Designing a minibinder against a Trm112 family protein

A patch of leucine, isoleucine and proline side chains offers a binder something to bury, but when charged groups and exposed backbone lie among them, covering the patch also takes water away from polar atoms that need partners. This is the problem posed by our site on a Trm112 family protein, here faced by a helical minibinder of 63 residues. All structures are computed, so every effect on binding is a prediction rather than a measurement.

Target sequence: MKYRLLNILACPICKHFPLELYVIERKRYERDVKVEIPACDLYCGFKGKYVKELKEHECIECLKYEVVTGVLYCPNCGRWYPIIDEIPRMLPDNYRSRSEDLNFLKKYRDELPEKIVQEGRPYNLRSE

Starting binder: NKEKEIIKFFRETAKEAVKKGKSLKDAEKEFLERGKKKFPDLDFEKIYGALFEEKYLDWKLNQ

Backbone model:
Amino acid sequence: MKYRLLNILACPICKHFPLELYVIERKRYERDVKVEIPACDLYCGFKGKYVKELKEHECIECLKYEVVTGVLYCPNCGRWYPIIDEIPRMLPDNYRSRSEDLNFLKKYRDELPEKIVQEGRPYNLRSE
Amino acid sequence: NKEKEIIKFFRETAKEAVKKGKSLKDAEKEFLERGKKKFPDLDFEKIYGALFEEKYLDWKLNQ
């Protein structure tokens, strides 16, 4: 997943924008990036701020990264969505696997905030 | 497992479209139409379209 997707991603359930991004693993690619700066018109996922709040833009560097593993979090409803193999798994609750979600949280608990690990929806480690 | 089926569908559809030389607009339209048929209880709207676009471009650059 590129950081740029944060400019357009809303919670699939409650439609809140922007989502919070927690990066566990990213990969940097040497590539020739040609982009109009700023690359995002509303929210900068790389800086974690609205574009209007930025004095400087790092869009060329930003577009060299792929988020391989991480979490997208909705601060409005408390839902979390794993990023696995560069794909954000933005699925409704009835498509979530409890065992796979709990295994993900157990594996990465030291890299994620307690609001996700202990209180995140649909599944967390406190309710286990 | 429905989640594994969706992820497989997503990856295979993007790679197939790149290999066949489909335009991004045509590839995305087909992805959304096939996705809605295969997973009728999912909302295949702008979120999945944007993610498909990103992965189509990534696979196109790596071909």

At the start, the binder's helix 1 lies against target I87, R89, L91 and Y95, and the binder loop carrying D41 and L42 also meets Y95. Helix 3 reaches the target's N-terminal residues, along with its E66, E86, P88 and M90. Each trial mutates the best design so far, called the parent, and is judged against it.

In trial 1, the binder with D41V/K55N is predicted to bind far more weakly than the parent. Loop residue D41 hydrogen-bonds to target Y95 and rests against it, while K55 on helix 3 forms salt bridges with target E66 and E86 and a hydrogen bond to the E86 backbone. The mutant cannot be placed confidently on the target, and the blame cannot be divided between its mutations.

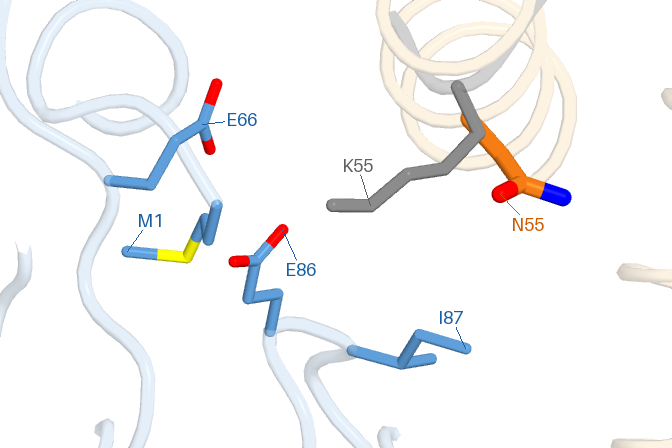
K55N beside target M1, E66, E86 and I87, with the old side chain in gray, the new one in orange and target residues in blue. Each close-up shows one of several predicted models, with close polar atoms joined by dashes; the text counts only contacts that most of the models share.

In trial 2, the predicted effect of L51F on binding is detrimental. L51, on helix 3, packs against target P88. Phenylalanine keeps the hydrophobic character but brings a larger, rigid ring that may not fit here. No reliable complex emerges in which to check that inference.

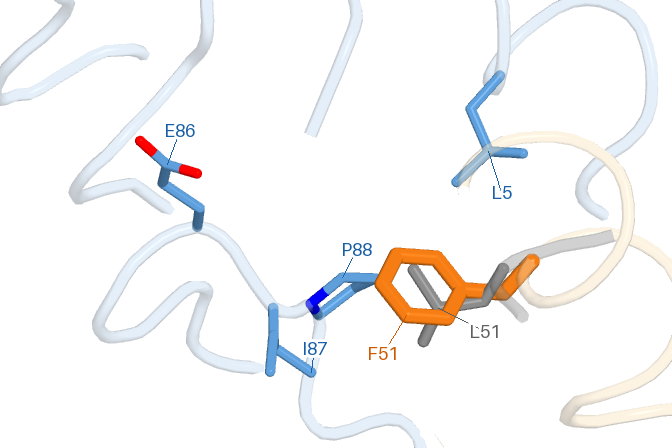
L51F with target L5, E86, I87 and P88.

Trial 3, L51Q, weakens the modelled affinity for the target. Glutamine is nearer to leucine in size, but its amide needs hydrogen bonds that the ring of target P88 cannot supply. The binder's placement is again uncertain, so the cost of burying a polar group is only a plausible explanation.

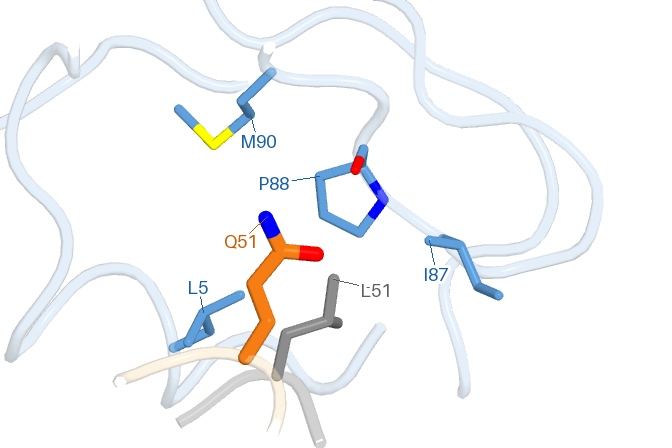
L51Q with target L5, I87, P88 and M90.

For F10V, in trial 4, the model expects binding to fall. F10 extends from helix 1 onto target I87, and the much shorter valine may fail to span that distance or leave a hollow within the binder. Without a trustworthy bound structure, these possibilities stay open.

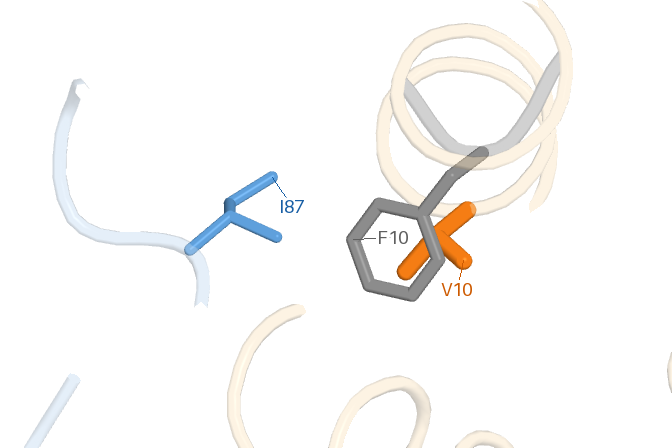
F10V with target I87.

In trial 5, the binder with I6V/L51I is a stronger predicted hit than the parent. V6 on helix 1 keeps the contacts with target L91 and Y95, and I51 still meets target P88, while binder I7 loses touch with target I87. Both mutations preserve aliphatic chemistry and adjust shape, which may improve the fit, but neither can be credited alone. This design becomes the parent.

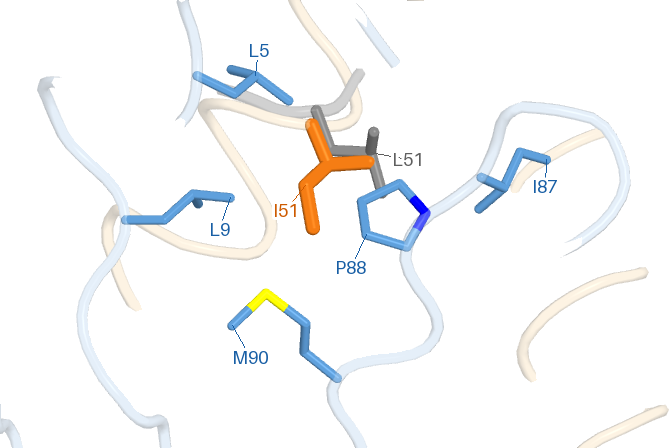
L51I with target L5, L9, I87, P88 and M90.

In trial 6, the computed effect of A50M is about neutral. A50 on helix 3 touches target I8, as does the longer methionine, and binder E3 gains packing against target R89. The extra hydrophobic surface brings no clear benefit, and the parent stays.

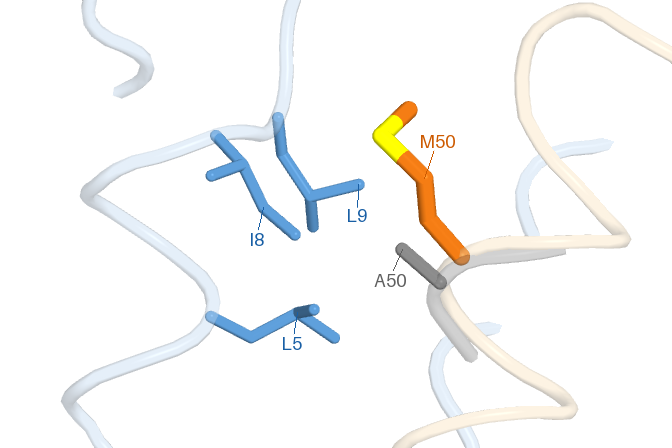
A50M with target L5, I8 and L9.

Trial 7, A50L, leaves predicted affinity essentially as it is. Leucine also rests on target I8, while a salt bridge between binder D43 and target K15 disappears. Position 50 seems to have room for larger nonpolar groups without rewarding them, and alanine is retained.

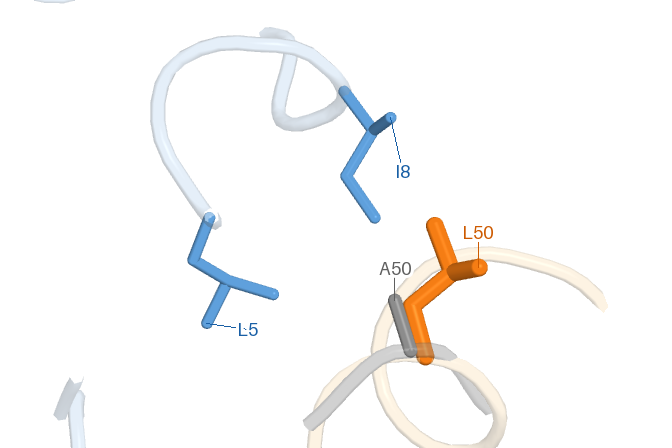
A50L with target L5 and I8.

For E54R, in trial 8, the model expects binding to fall sharply. E54 on helix 3 lies against target M1, K2 and L5 and hydrogen-bonds to the backbone of that K2. It also sits near the negative charge of target E66, so a positive residue might look attractive. Yet arginine makes no lasting contact, and binder K55 loses its salt bridge to E66. Glutamate's packing and backbone bond apparently outweigh the nearby repulsion.

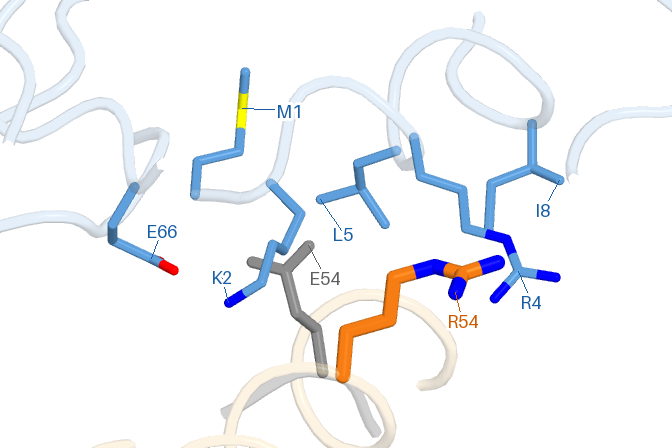
E54R with target M1, K2, R4, L5, I8 and E66.

In trial 9, the binder with E45Y/E54W is a far weaker predicted hit than the parent. Loop residue E45 has no consistent target contact, whereas tryptophan at 54 removes the carboxylate that accepts a hydrogen bond from the target K2 backbone. That makes E54W the likelier cause, although the paired mutations and an uncertain complex prevent a firm assignment.

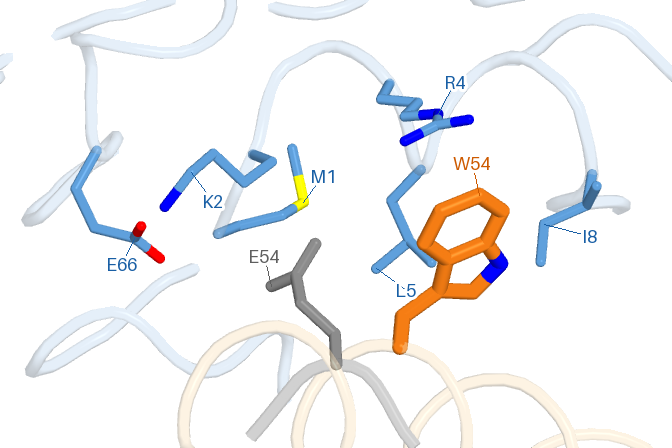
E54W with target M1, K2, R4, L5, I8 and E66.

In trial 10, the modelled effect of I47F is roughly neutral. In the parent, I47 on helix 3 contacts target P12 and M90, while phenylalanine contacts target C11 and P12. The ring seems to exchange one nonpolar contact for another of similar value, and the parent keeps isoleucine.

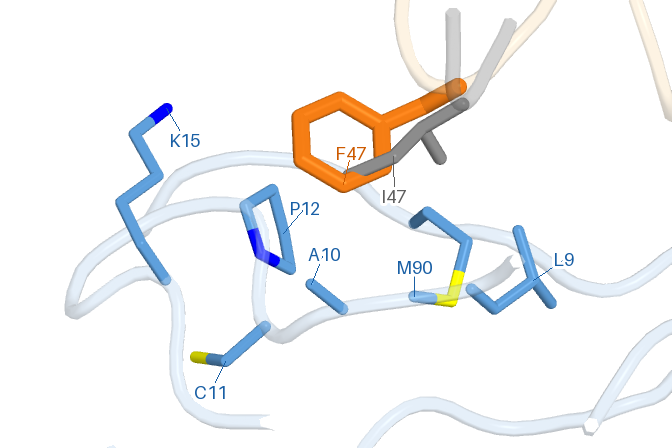
I47F with target L9, A10, C11, P12, K15 and M90.

Trial 11, K2H/F39L, greatly weakens predicted affinity. Binder K2 on helix 1 lies against target Y95, which loop residue F39 only grazes. Shortening both side chains could loosen the enclosure around that tyrosine, but the mutant has no dependable bound arrangement and the individual effects are unknown.

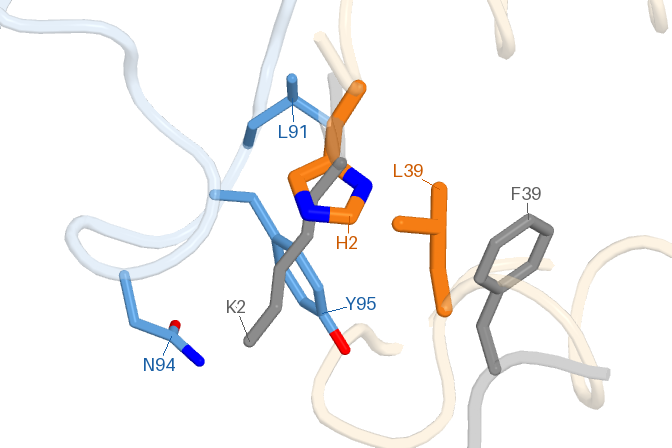
K2H/F39L with target L91, N94 and Y95.

For K2Y, in trial 12, the model expects binding to fall. The new tyrosine still touches target Y95, but contacts change along helix 1. Binder K4 loses its salt bridge with target E100, and binder V6 leaves target L91. Binder E3 gains packing on target R89 and escapes the like charge of target D101, which apparently does not compensate. A preserved local contact can thus conceal losses nearby.

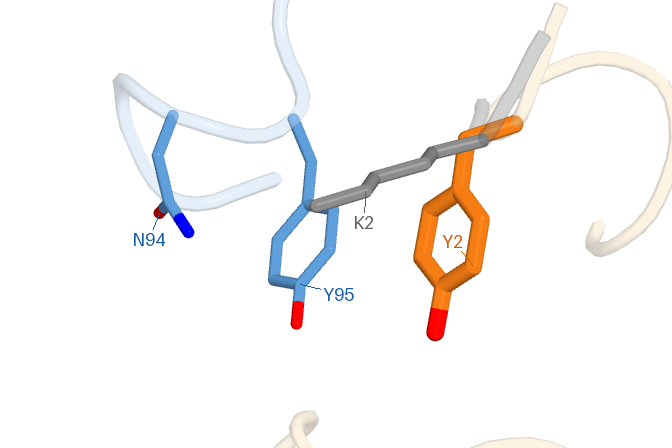
K2Y with target N94 and Y95.

In trial 13, the binder with E54I is predicted to bind more weakly than the parent. Isoleucine packs against target K2, R4 and L5, and binder E3 and I7 gain packing on target R89 and I87, respectively. However, the target M1 contact and the hydrogen bond to the target K2 backbone are gone. Nonpolar packing seems an incomplete substitute for glutamate, even with the repulsion from target E66 removed.

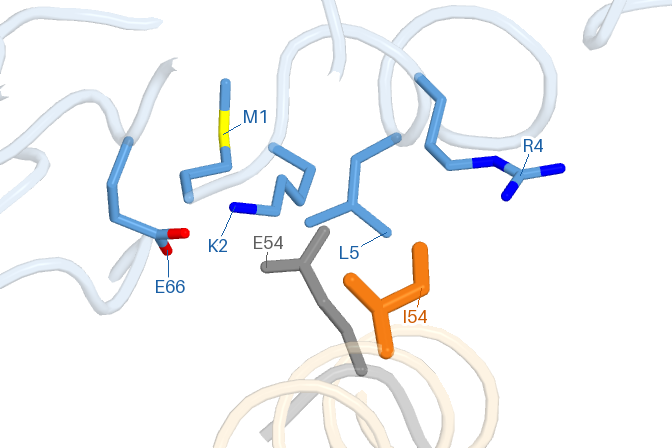
E54I with target M1, K2, R4, L5 and E66.

In trial 14, the predicted effect of A14V is strongly favorable. Neither alanine nor valine at this helix 1 position makes steady contact with the target. Elsewhere, binder D41 gains a hydrogen bond to target N94, and binder K55 gains packing and a backbone hydrogen bond with target E86. Valine may fill space within the binder and so position its interface residues better, though the contacts do not establish this. A14V joins the parent.

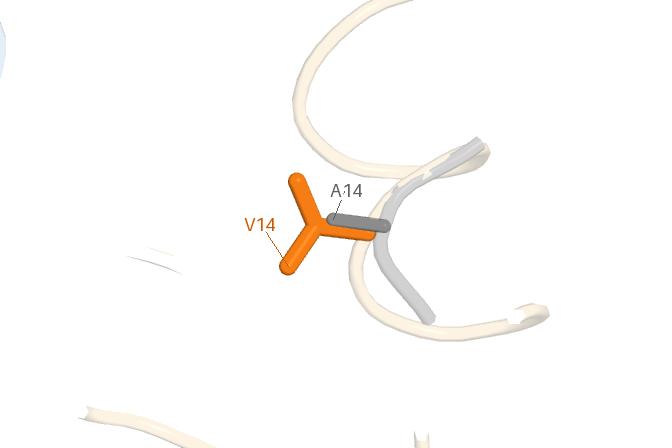
A14V, with no target residue close enough to be drawn.

Trial 15, K55S, leaves computed affinity about where it is. Serine gives up the salt bridges to target E66 and E86 and all of lysine's other target contacts, and binder V6 loses target L91. Exposed salt bridges often yield little net energy because water solvates the separate charges well, which may explain the tolerance. The parent is unchanged.

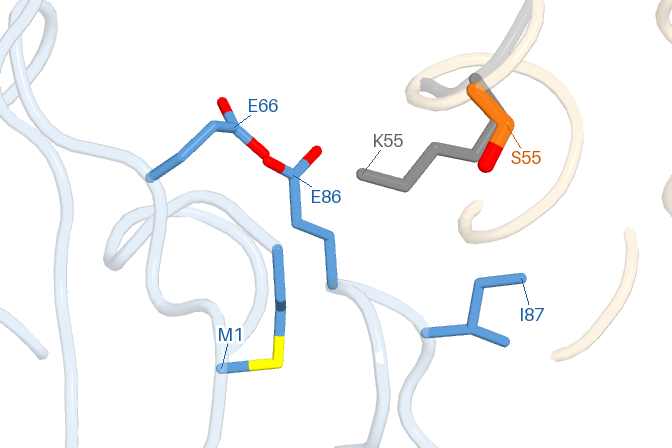
K55S with target M1, E66, E86 and I87.

For I47Y, in trial 16, the model expects binding to fall. Tyrosine retains the contacts with target P12 and M90, but binder V6 loses target L91 and binder D43 loses its salt bridge to target K15. Since phenylalanine is tolerated in an earlier parent, the hydroxyl may be the difficulty, being costly to bury among nonpolar neighbors.

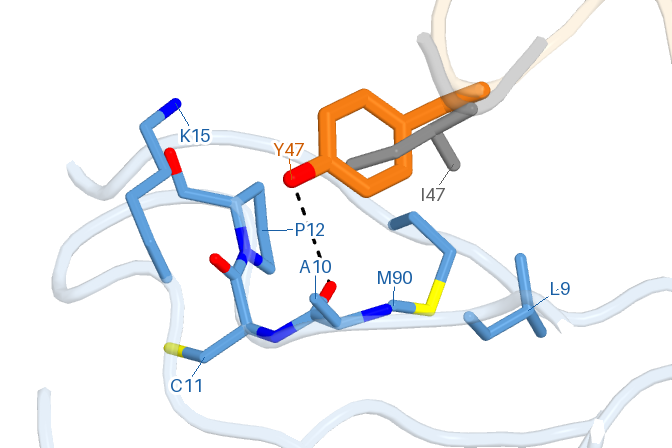
I47Y with target L9, A10, C11, P12, K15 and M90.

In trial 17, the binder with K55T is a predicted hit comparable to the parent, which is kept. Threonine holds none of lysine's target contacts. Binder I51 gains target M90, while binder V6 and D43 lose target L91 and K15, so those same losses are unlikely to explain I47Y by themselves. The tolerance at 55 also casts suspicion on D41V in trial 1, although that trial uses asparagine at 55 and a different parent.

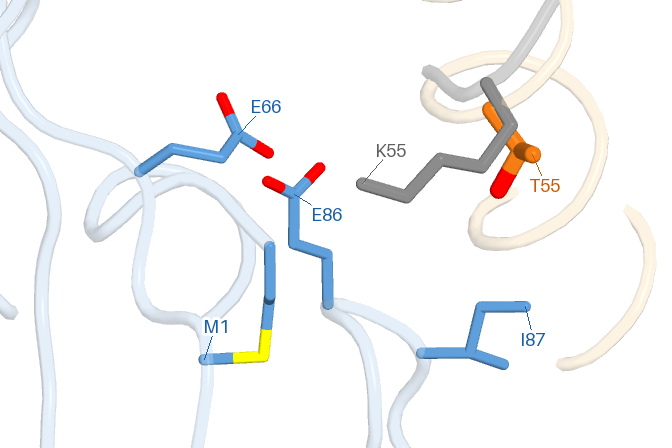
K55T with target M1, E66, E86 and I87.

In trial 18, the computed effect of A17G is favorable. This helix 1 position has no stable target contact before or after, and binder V6 and A50 lose their packing on target L91 and I8, respectively. The contacts do not explain the gain, and glycine usually makes a helix less stable. A17G is carried into the parent.

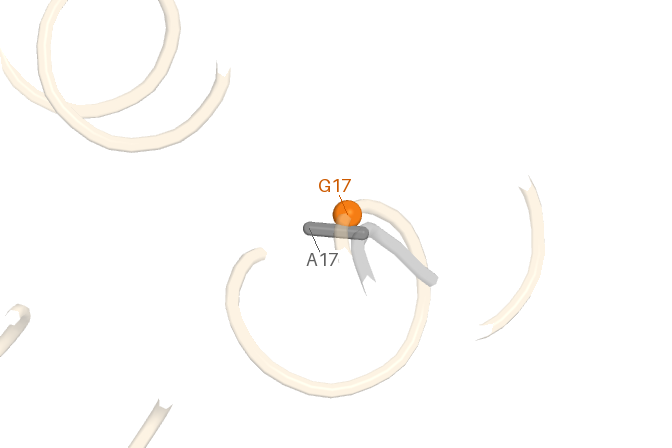
A17G, with no target residue near enough to be shown.

Trial 19, N1Y, weakens predicted affinity. N1, at the binder's N terminus, hydrogen-bonds to target E100, whereas tyrosine finds no steady partner. The small polar residue probably suits the geometry of this charged edge better, and it stays.

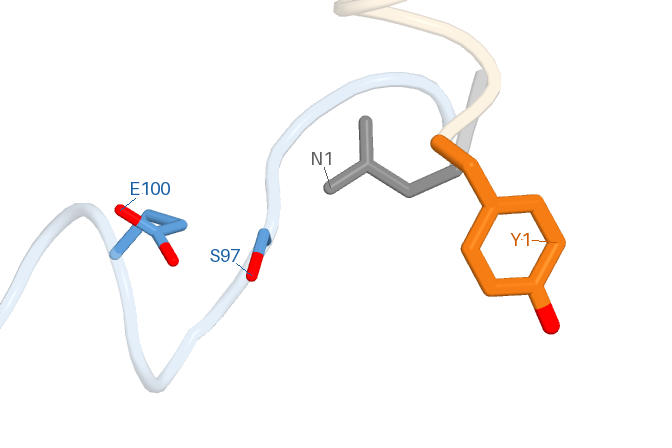
N1Y with target S97 and E100.

The best design overall carries I6V/A14V/A17G/L51I. It has a confidently modelled interface and is predicted to bind far better than the starting binder.

Final binder: NKEKEVIKFFRETVKEGVKKGKSLKDAEKEFLERGKKKFPDLDFEKIYGAIFEEKYLDWKLNQ

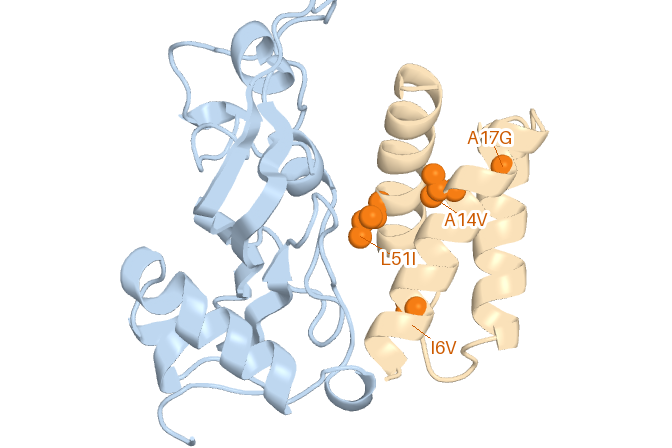
The whole final complex, with the target in pale blue, the binder in pale orange and the side chains that differ from the start as orange spheres.

The predictions favor a nonpolar center with closely fitted side chains. Binder position 51, against target L9 and P88, suits a branched aliphatic residue, with isoleucine favored in combination with V6 and both phenylalanine and glutamine disfavored. Position 10 prefers phenylalanine to valine against target I87. Position 47, by target P12, accepts isoleucine or phenylalanine but fares worse with tyrosine. Binder K2, V6, F39, D41 and L42 gather around target Y95, where tyrosine at 2 and the pair K2H/F39L are best avoided.

Around that center, the predictions favor well-placed hydrogen bonds. The clearest case is glutamate at binder position 54, bonded to the target K2 backbone, where neither a charge reversal nor a hydrophobic replacement serves as well. Binder N1 is worth keeping for target E100, as probably is D41 for target N94 and Y95. Binder Y48 bonds to the target M90 backbone, though its contribution is untested. By contrast, position 55 can trade its salt bridges for serine or threonine, and extra bulk at 50 adds little. Finally, the predictions favor valine at 14 and glycine at 17, so positions with no steady target contact deserve attention alongside those that form the interface.